A nanobody against an ArsR family transcriptional regulator

The surface that this nanobody covers on its target, a bacterial ArsR family transcriptional regulator, is mostly helical and polar. Small serine and alanine side chains lie at one end, a histidine sits in the middle, and a charged patch rich in arginine lies at the other end.

Target sequence: MSTDAAAEESTEALESTCGSDAPLTEKLPSEEVTARTVRLLKGFADGTRLRILCLLRGQEVCVHDLVEALEMSQSAVSHQLRVLRDARLVSHRREGRHVYYRLADDHVREMLDNAFTHGAETESQ

Starting nanobody sequence: EVQLVESGGGVVQPGGSLRLSCAASGFIDDDTIMYWYRQAAGIERELIASIFGEDDTEYVDSVKGRFTISRDNSENTMYLQMNSLRAEDTGLYYCTAEPFGVPVAVDDEDSLYWGQGTLVTVSS

A model of the two together, with the target as the first chain:
Amino acid sequence: MSTDAAAEESTEALESTCGSDAPLTEKLPSEEVTARTVRLLKGFADGTRLRILCLLRGQEVCVHDLVEALEMSQSAVSHQLRVLRDARLVSHRREGRHVYYRLADDHVREMLDNAFTHGAETESQ
Amino acid sequence: EVQLVESGGGVVQPGGSLRLSCAASGFIDDDTIMYWYRQAAGIERELIASIFGEDDTEYVDSVKGRFTISRDNSENTMYLQMNSLRAEDTGLYYCTAEPFGVPVAVDDEDSLYWGQGTLVTVSS
């Protein structure tokens, strides 16, 4: 009955250096999750891609409207949309001859909103 | 169905040049967006260049000014002229195309048509 408690306490004491009962490494995500998160964040890390993501906030937008709104070439918009899709930040659907893009999910929208909220903060905030 | 065959890879010294070709079969028209990807060993493949029509092009910064994508729709062929090659340009180069000749991206990430790749090695 009591042997489990004593052994557990001994193990905790041997591992602690600053009074913590748990190793710091328990807070680390898996290597796979880390790699996927890096790819996702790299997809955000571009001014043009951020502009595209903002235009997709709360709506689906067809590629032709994105080209017009951004005043960019067809290949430039298509290139950035492919990068965003490879990073899983956007999804799309085809309807006839038109392709519509949207943010991949609410997690992406929340990340985008938080990033711009934080980015709009000045050093006096 | 579209099939793509890359050619023109080889071994070249730093600062050298290569011209890659991508012969396409099936329905590829002026409105098909085509791409070049590259993949270095142990790294995920990277989109490096895009073309719509014959003169609407886009590049990633790491190749801009050194690489030129082009296409000859009469020969159903896309090219990548690579100049000022560097060791970090070493890898497998793939040509790709969006399906069915639409000017926009398609439904999912696996919808691109892919070639088999051609190896470029930049070494002294």

Residues are numbered sequentially along each chain, not by an antibody convention, and the nanobody's three binding loops are called CDR1, CDR2 and CDR3. All structures and binding outcomes here are computational estimates, and none has been measured. Each step mutates the template, meaning the best design so far, and is judged against it.

Step 1. Y35H in CDR1 is paired with F52L in CDR2. The binder's Tyr35 rests against target Arg82, and its Phe52 against target Gln74 and Ser75. The pair is predicted to impair binding, and the template stays. No reliable bound structure emerges. Both replacements are smaller and may cover the helix less well, but their effects cannot be separated.

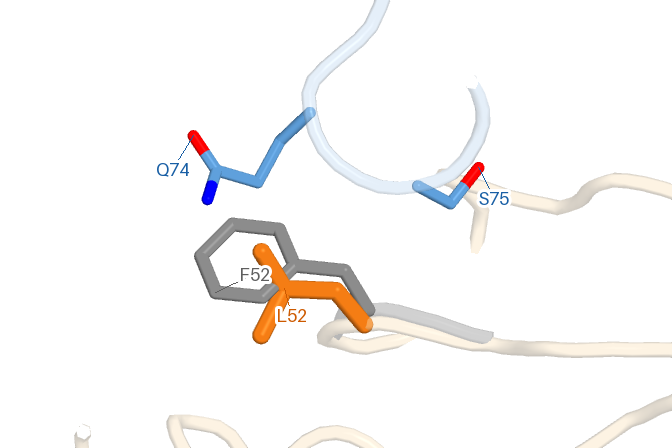
F52L is overlaid on the template's pose near Gln74 and Ser75, with the old side chain gray, the new one orange and target residues blue. The close-ups each come from a single predicted structure, whose polar contacts are dashed; the text follows the consensus of the predictions, so the two can differ.

Step 2. D56S in CDR2 comes with D107E in CDR3. Binder Asp56 hydrogen-bonds to target Ser73 and Ser75 and to the backbone of Gln74 and Ser75, whereas binder Asp107 only grazes target His92. The variant is expected to be a weaker binder and is set aside. Its placement is uncertain, though the richer contacts of Asp56 make that loss the likelier cause.

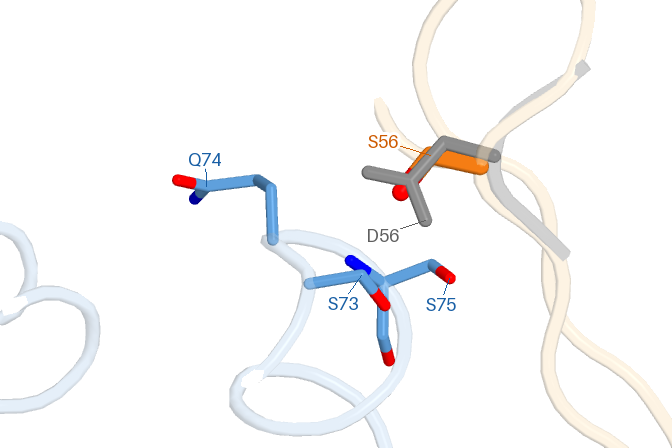
D56S is overlaid on the template's pose beside target Ser73, Gln74 and Ser75.

Step 3. F52I and Y59F both alter CDR2, where Phe52 lies against target Gln74 and Ser75 and Tyr59 scarcely reaches target His79. Together they are predicted to be advantageous, and the variant becomes the template. Ile52 keeps the same partners while the nanobody shifts on the target. A compact, branched side chain may fit this spot better than a ring, although neither mutation is tested alone.

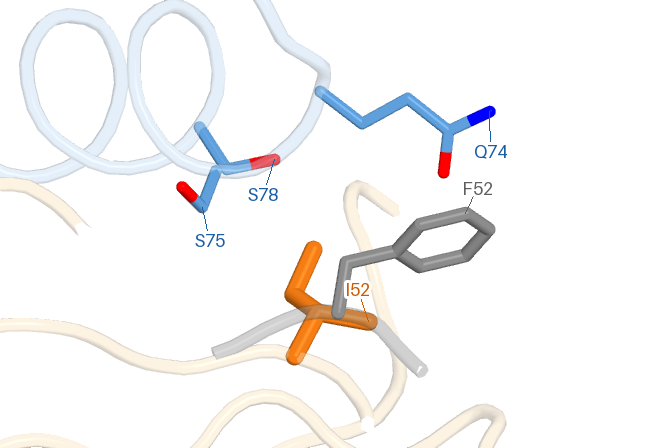
F52I is shown with target Gln74, Ser75 and Ser78.

Step 4. E98D and P103D change CDR3. In the template, Glu98 forms salt bridges with target Arg82 and Arg85, and Pro103 leans on that same Arg85. The modelled interaction gets much weaker, so the template is unchanged. The variant has no dependable pose. Aspartate is one carbon shorter than glutamate and may fall short of the arginines, while removing proline could loosen the loop.

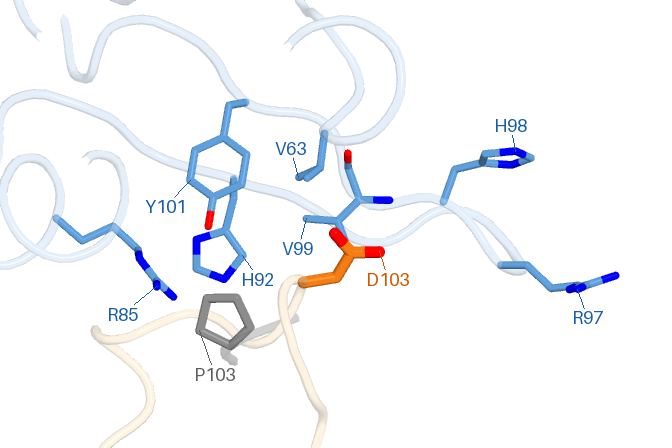
P103D is superimposed on the template's pose, with target residues including Arg85, His92 and Tyr101.

Step 5. D56S is now made alone, replacing the binder carboxylate that bonds to the target from Ser73 to Ser75. It is predicted to be severely damaging and is dropped. The complex cannot be modelled with confidence. Serine can form hydrogen bonds, but it probably lacks the reach and charge to hold several hydroxyl and backbone groups at once.

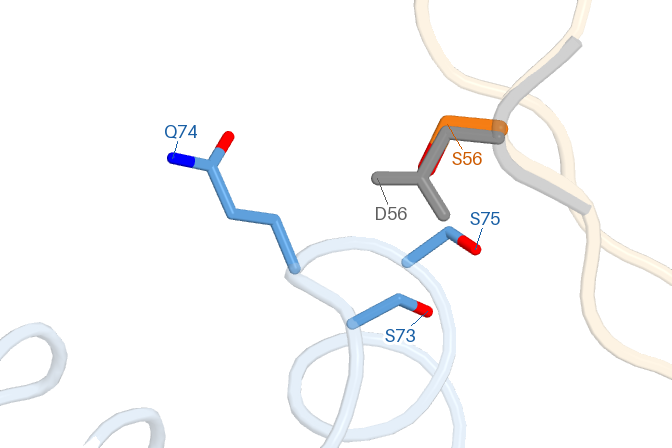
Target Ser73, Gln74 and Ser75 surround D56S in an overlay on the template's pose.

Step 6. D56F puts an aromatic ring in place of the same aspartate, opposite target Ser73, Gln74 and Ser75. This is predicted to impair binding greatly, and Asp56 stays. No trustworthy arrangement is found. Phenylalanine's side chain cannot replace the hydrogen bonds, and its bulk is probably unwelcome so near the target backbone.

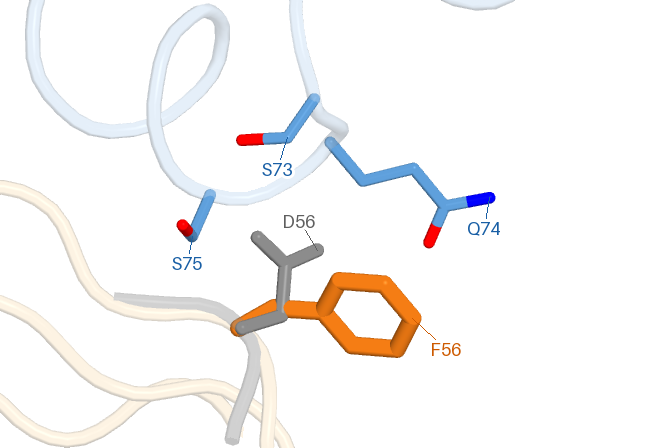
D56F is laid onto the template's pose next to target Ser73, Gln74 and Ser75.

Step 7. E98D is combined with V106P in CDR3. Binder Glu98 pairs with target Arg82 and Arg85, while binder Val106 just brushes target His92. The result is expected to be a far weaker binder and is discarded. Its contacts are unresolved. Two large losses now share E98D, which suggests that the length of glutamate matters, although the new proline could also distort the loop.

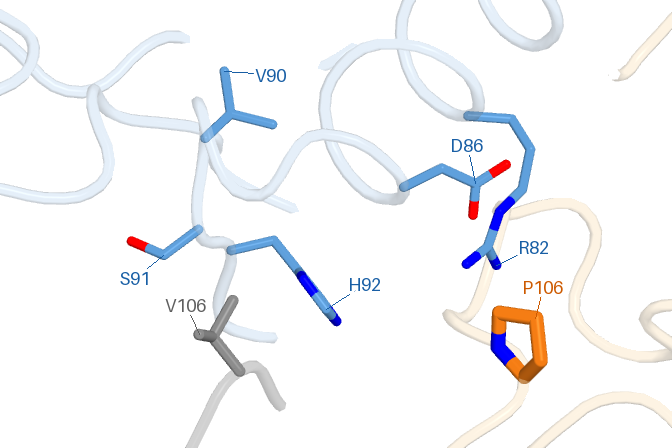
V106P is overlaid on the template's pose, with target residues including Arg82, Asp86 and His92.

Step 8. T57A in CDR2 accompanies P103D in CDR3. Binder Thr57 hydrogen-bonds through its backbone to target Ser75, and binder Pro103 touches target Arg85. The modelled interaction gets stronger, and both mutations enter the template. Ala57 keeps the backbone bond, and Asp103 has no steady partner. As the nanobody resettles, its Tyr37 gains packing against target Asp86 and its Glu58 against target Ser75, while its Asp56 loses the bonds to target Ser73 and the Gln74 backbone. These mixed changes do not clearly explain the gain. They do show that Asp103 can be accommodated, which casts further suspicion on E98D in step 4.

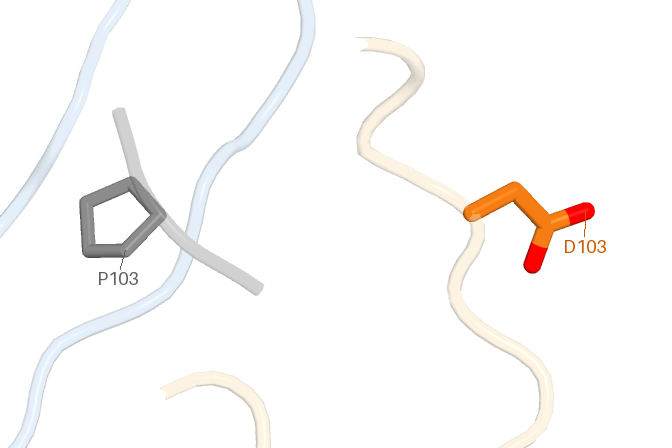
P103D is shown with the previous binder laid onto the new pose and no target residue near enough to draw.

Step 9. Y35L exchanges the CDR1 tyrosine lying against target Arg82 for an aliphatic side chain. The mutation is predicted to be highly damaging and is not kept. The model gives no secure binding mode. A flat aromatic ring offers arginine a broad face, which leucine probably cannot reproduce. The smaller histidine ring in step 1 may also have been inadequate, though it was not tried alone.

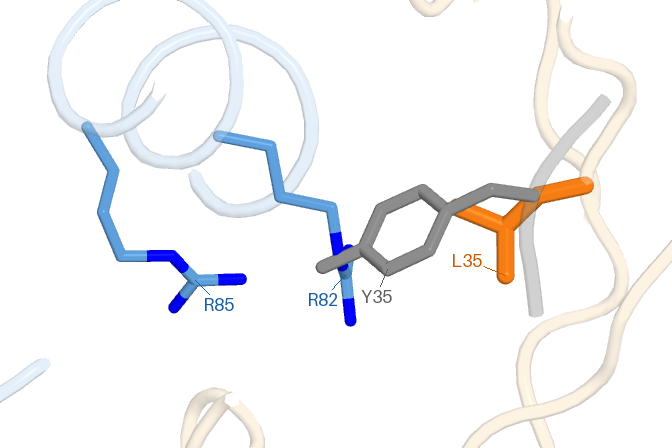
Y35L appears with target Arg82 and Arg85.

Step 10. E58T shortens and neutralizes a CDR2 side chain that lies across target Ser75, Ala76 and His79. It is predicted to improve binding and is carried forward. Thr58 retains that packing and adds hydrogen bonds to target Ser75 and the Ala76 backbone. Elsewhere, binder Asp56 regains its bond to target Ser73, and binder Tyr37 loses its packing against target Asp86. The added bonds plausibly account for the gain, especially as the glutamate had no salt bridge to give up.

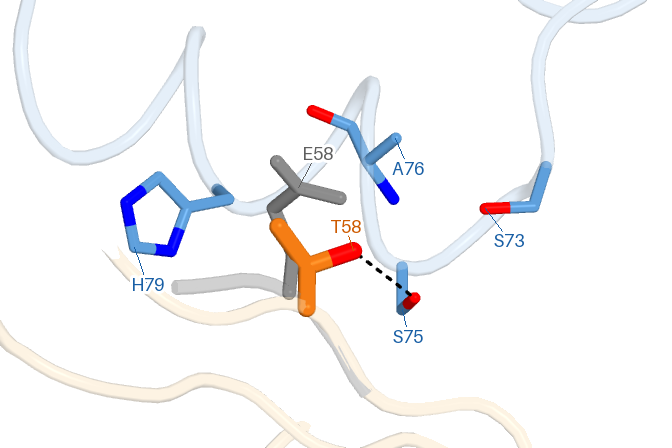
E58T is drawn with target Ser73, Ser75, Ala76 and His79.

Step 11. T58K places lysine where the binder's threonine bonds to target Ser75 and Ala76 and touches His79. The modelled interaction becomes far weaker, and the template keeps Thr58. With no reliable pose, the cause is uncertain. Lysine removes the hydroxyl and brings a positive charge toward an already arginine-rich helix, which may be unfavorable.

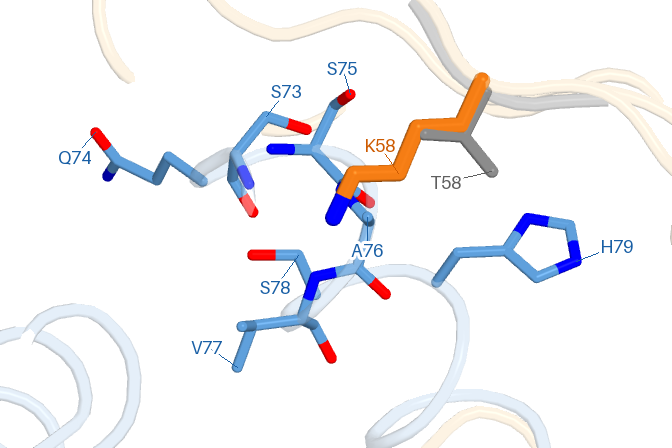
T58K is overlaid on the template's pose along the target stretch from Ser73 to His79.

Step 12. I33Y in CDR1 and S50Y in CDR2 introduce two tyrosines. Binder Ile33 contacts target Ser78, and binder Ser50 both touches and hydrogen-bonds to target His79. The pair is predicted to impair binding severely and is left behind. The nanobody cannot be placed with confidence. Either ring, or both, may crowd the helix.

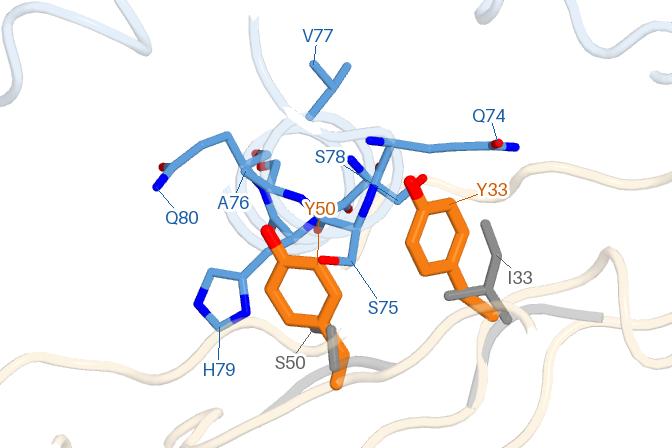
I33Y and S50Y are laid onto the template's pose beside the target stretch from Gln74 to Gln80.

Step 13. T58E restores the earlier CDR2 glutamate, and E98N puts a neutral amide in CDR3. Binder Thr58 contacts target Ser75, Ala76 and His79, and binder Glu98 bridges target Arg82 and Arg85. A much weaker binder is expected, so neither mutation is retained. No new contacts can be assigned. The first mutation reverses the gain of step 10, and the second probably deepens the loss by removing the charge needed for both salt bridges.

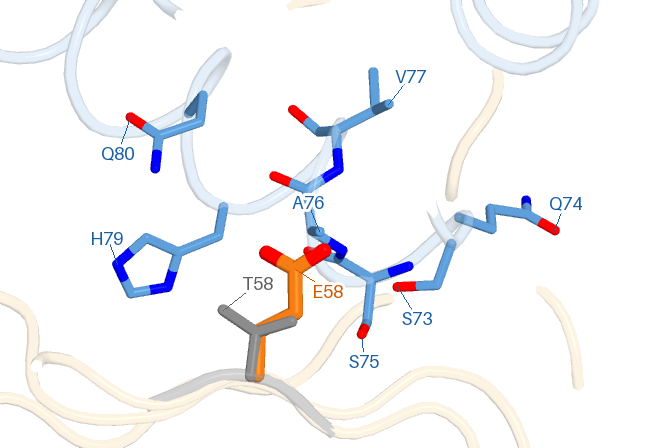
T58E is superimposed on the template's pose, with target residues including Ser75, Ala76 and His79.

Step 14. D56V substitutes a small hydrophobic residue for the binder aspartate that bonds to the target's Ser73 to Ser75 segment. It is predicted to be very damaging, and the template stands. The bound geometry is uncertain. Valine is close to aspartate in size, so the loss suggests that filling the space is insufficient without polar bonding.

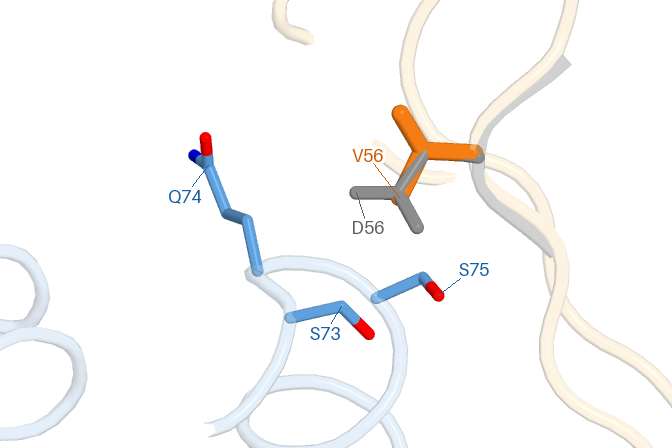
D56V faces target Ser73, Gln74 and Ser75 in an overlay on the template's pose.

Step 15. D56G removes that side chain altogether, along with its bonds to target Ser73 and Ser75. The modelled interaction weakens sharply, and Asp56 is again retained. No convincing pose results. Glycine has no side chain to clash, so the simplest explanation common to serine, phenylalanine, valine and glycine is the missing carboxylate.

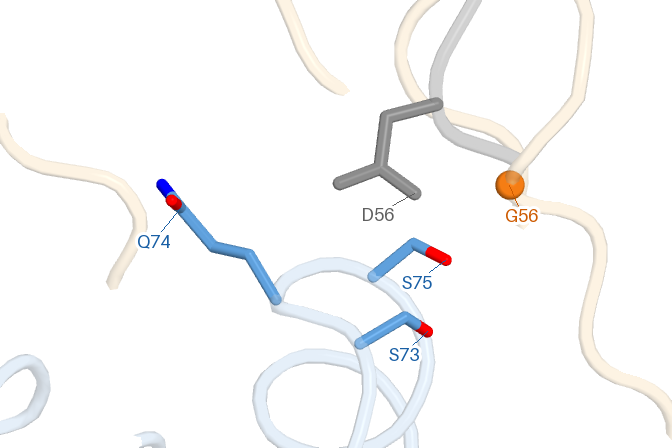
D56G is shown beside target Ser73, Gln74 and Ser75.

Step 16. S50Q lengthens the CDR2 residue that sits against target His79 and hydrogen-bonds to it. The variant is expected to be a far weaker binder and is not adopted. Its contacts cannot be read reliably. Glutamine, like the tyrosine of step 12, can hydrogen-bond but is much larger than serine, so lack of room is the likely problem.

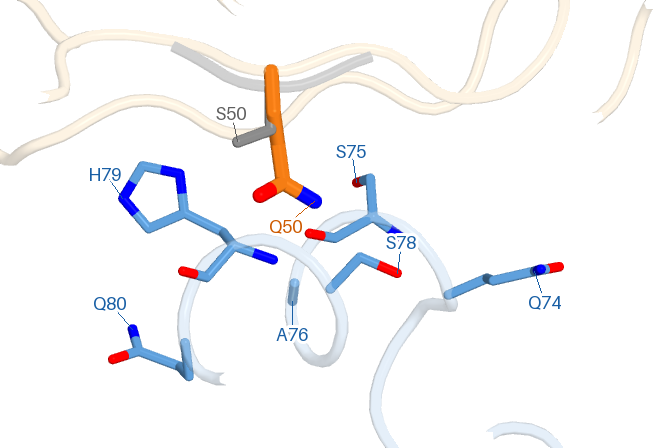
S50Q is overlaid on the template's pose, with target residues including Ser75, Ser78 and His79.

Step 17. T58Y sets an aromatic side chain where the binder's threonine touches target Ser75, Ala76 and His79 and bonds to the first two. The mutation is predicted to be advantageous and joins the template. Tyr58 covers the same three residues and trades threonine's hydrogen bonds for one to target Gln80. Binder Asp56 loses its bond to target Ser73 and the one from its own backbone to Ser75, but its side chain still holds Ser75. The ring's broad surface and the longer reach of its hydroxyl may outweigh these losses.

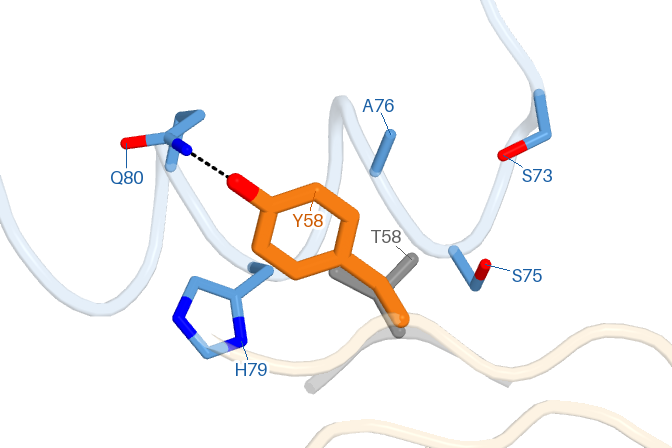
T58Y is drawn with target Ser73, Ser75, Ala76, His79 and Gln80.

The template after step 17 is the best design of the series and is expected to be a much stronger binder than the start. It carries F52I, T57A, E58Y, Y59F and P103D, and its interface is modelled with confidence.

Final nanobody sequence: EVQLVESGGGVVQPGGSLRLSCAASGFIDDDTIMYWYRQAAGIERELIASIIGEDDAYFVDSVKGRFTISRDNSENTMYLQMNSLRAEDTGLYYCTAEPFGVDVAVDDEDSLYWGQGTLVTVSS

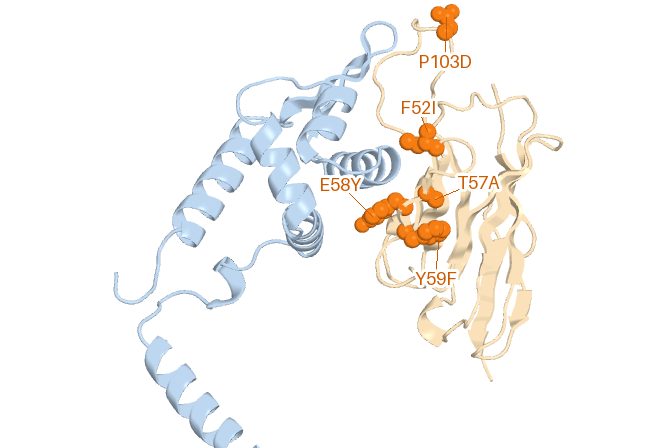
The whole final complex shows the target in pale blue, the binder in pale orange and the side chains that differ from the start as orange spheres.

Against this target, the predictions favor a carboxylate at each end of the covered helix. Binder Asp56 holds target Ser75, and every replacement tried is predicted to be damaging. Binder Glu98 pairs with target Arg82 and Arg85 and seems to need both its length and its charge, although it is only changed alongside other residues. Between these anchors, the models favor the binder's aromatic Tyr35 against target Arg82 and its small Ser50 against target His79. At binder position 58 they prefer a neutral side chain with a hydroxyl, ranking tyrosine above threonine and threonine above glutamate. Binder Ile52 covers target Gln74 and Ser75, but like Ala57, Phe59 and Asp103 it is supported only as part of a pair.

Other modelled contacts are never tested by mutation. Binder Glu44 and Asp110 form salt bridges with target Arg39 and Arg85 respectively, binder Tyr37 bonds to target Asp86, and binder Leu47 and Leu112 lie against target Arg82. In the binder, the predictions argue against giving up Asp56 or Glu98, replacing Tyr35 with leucine, enlarging Ser50 or placing lysine at position 58.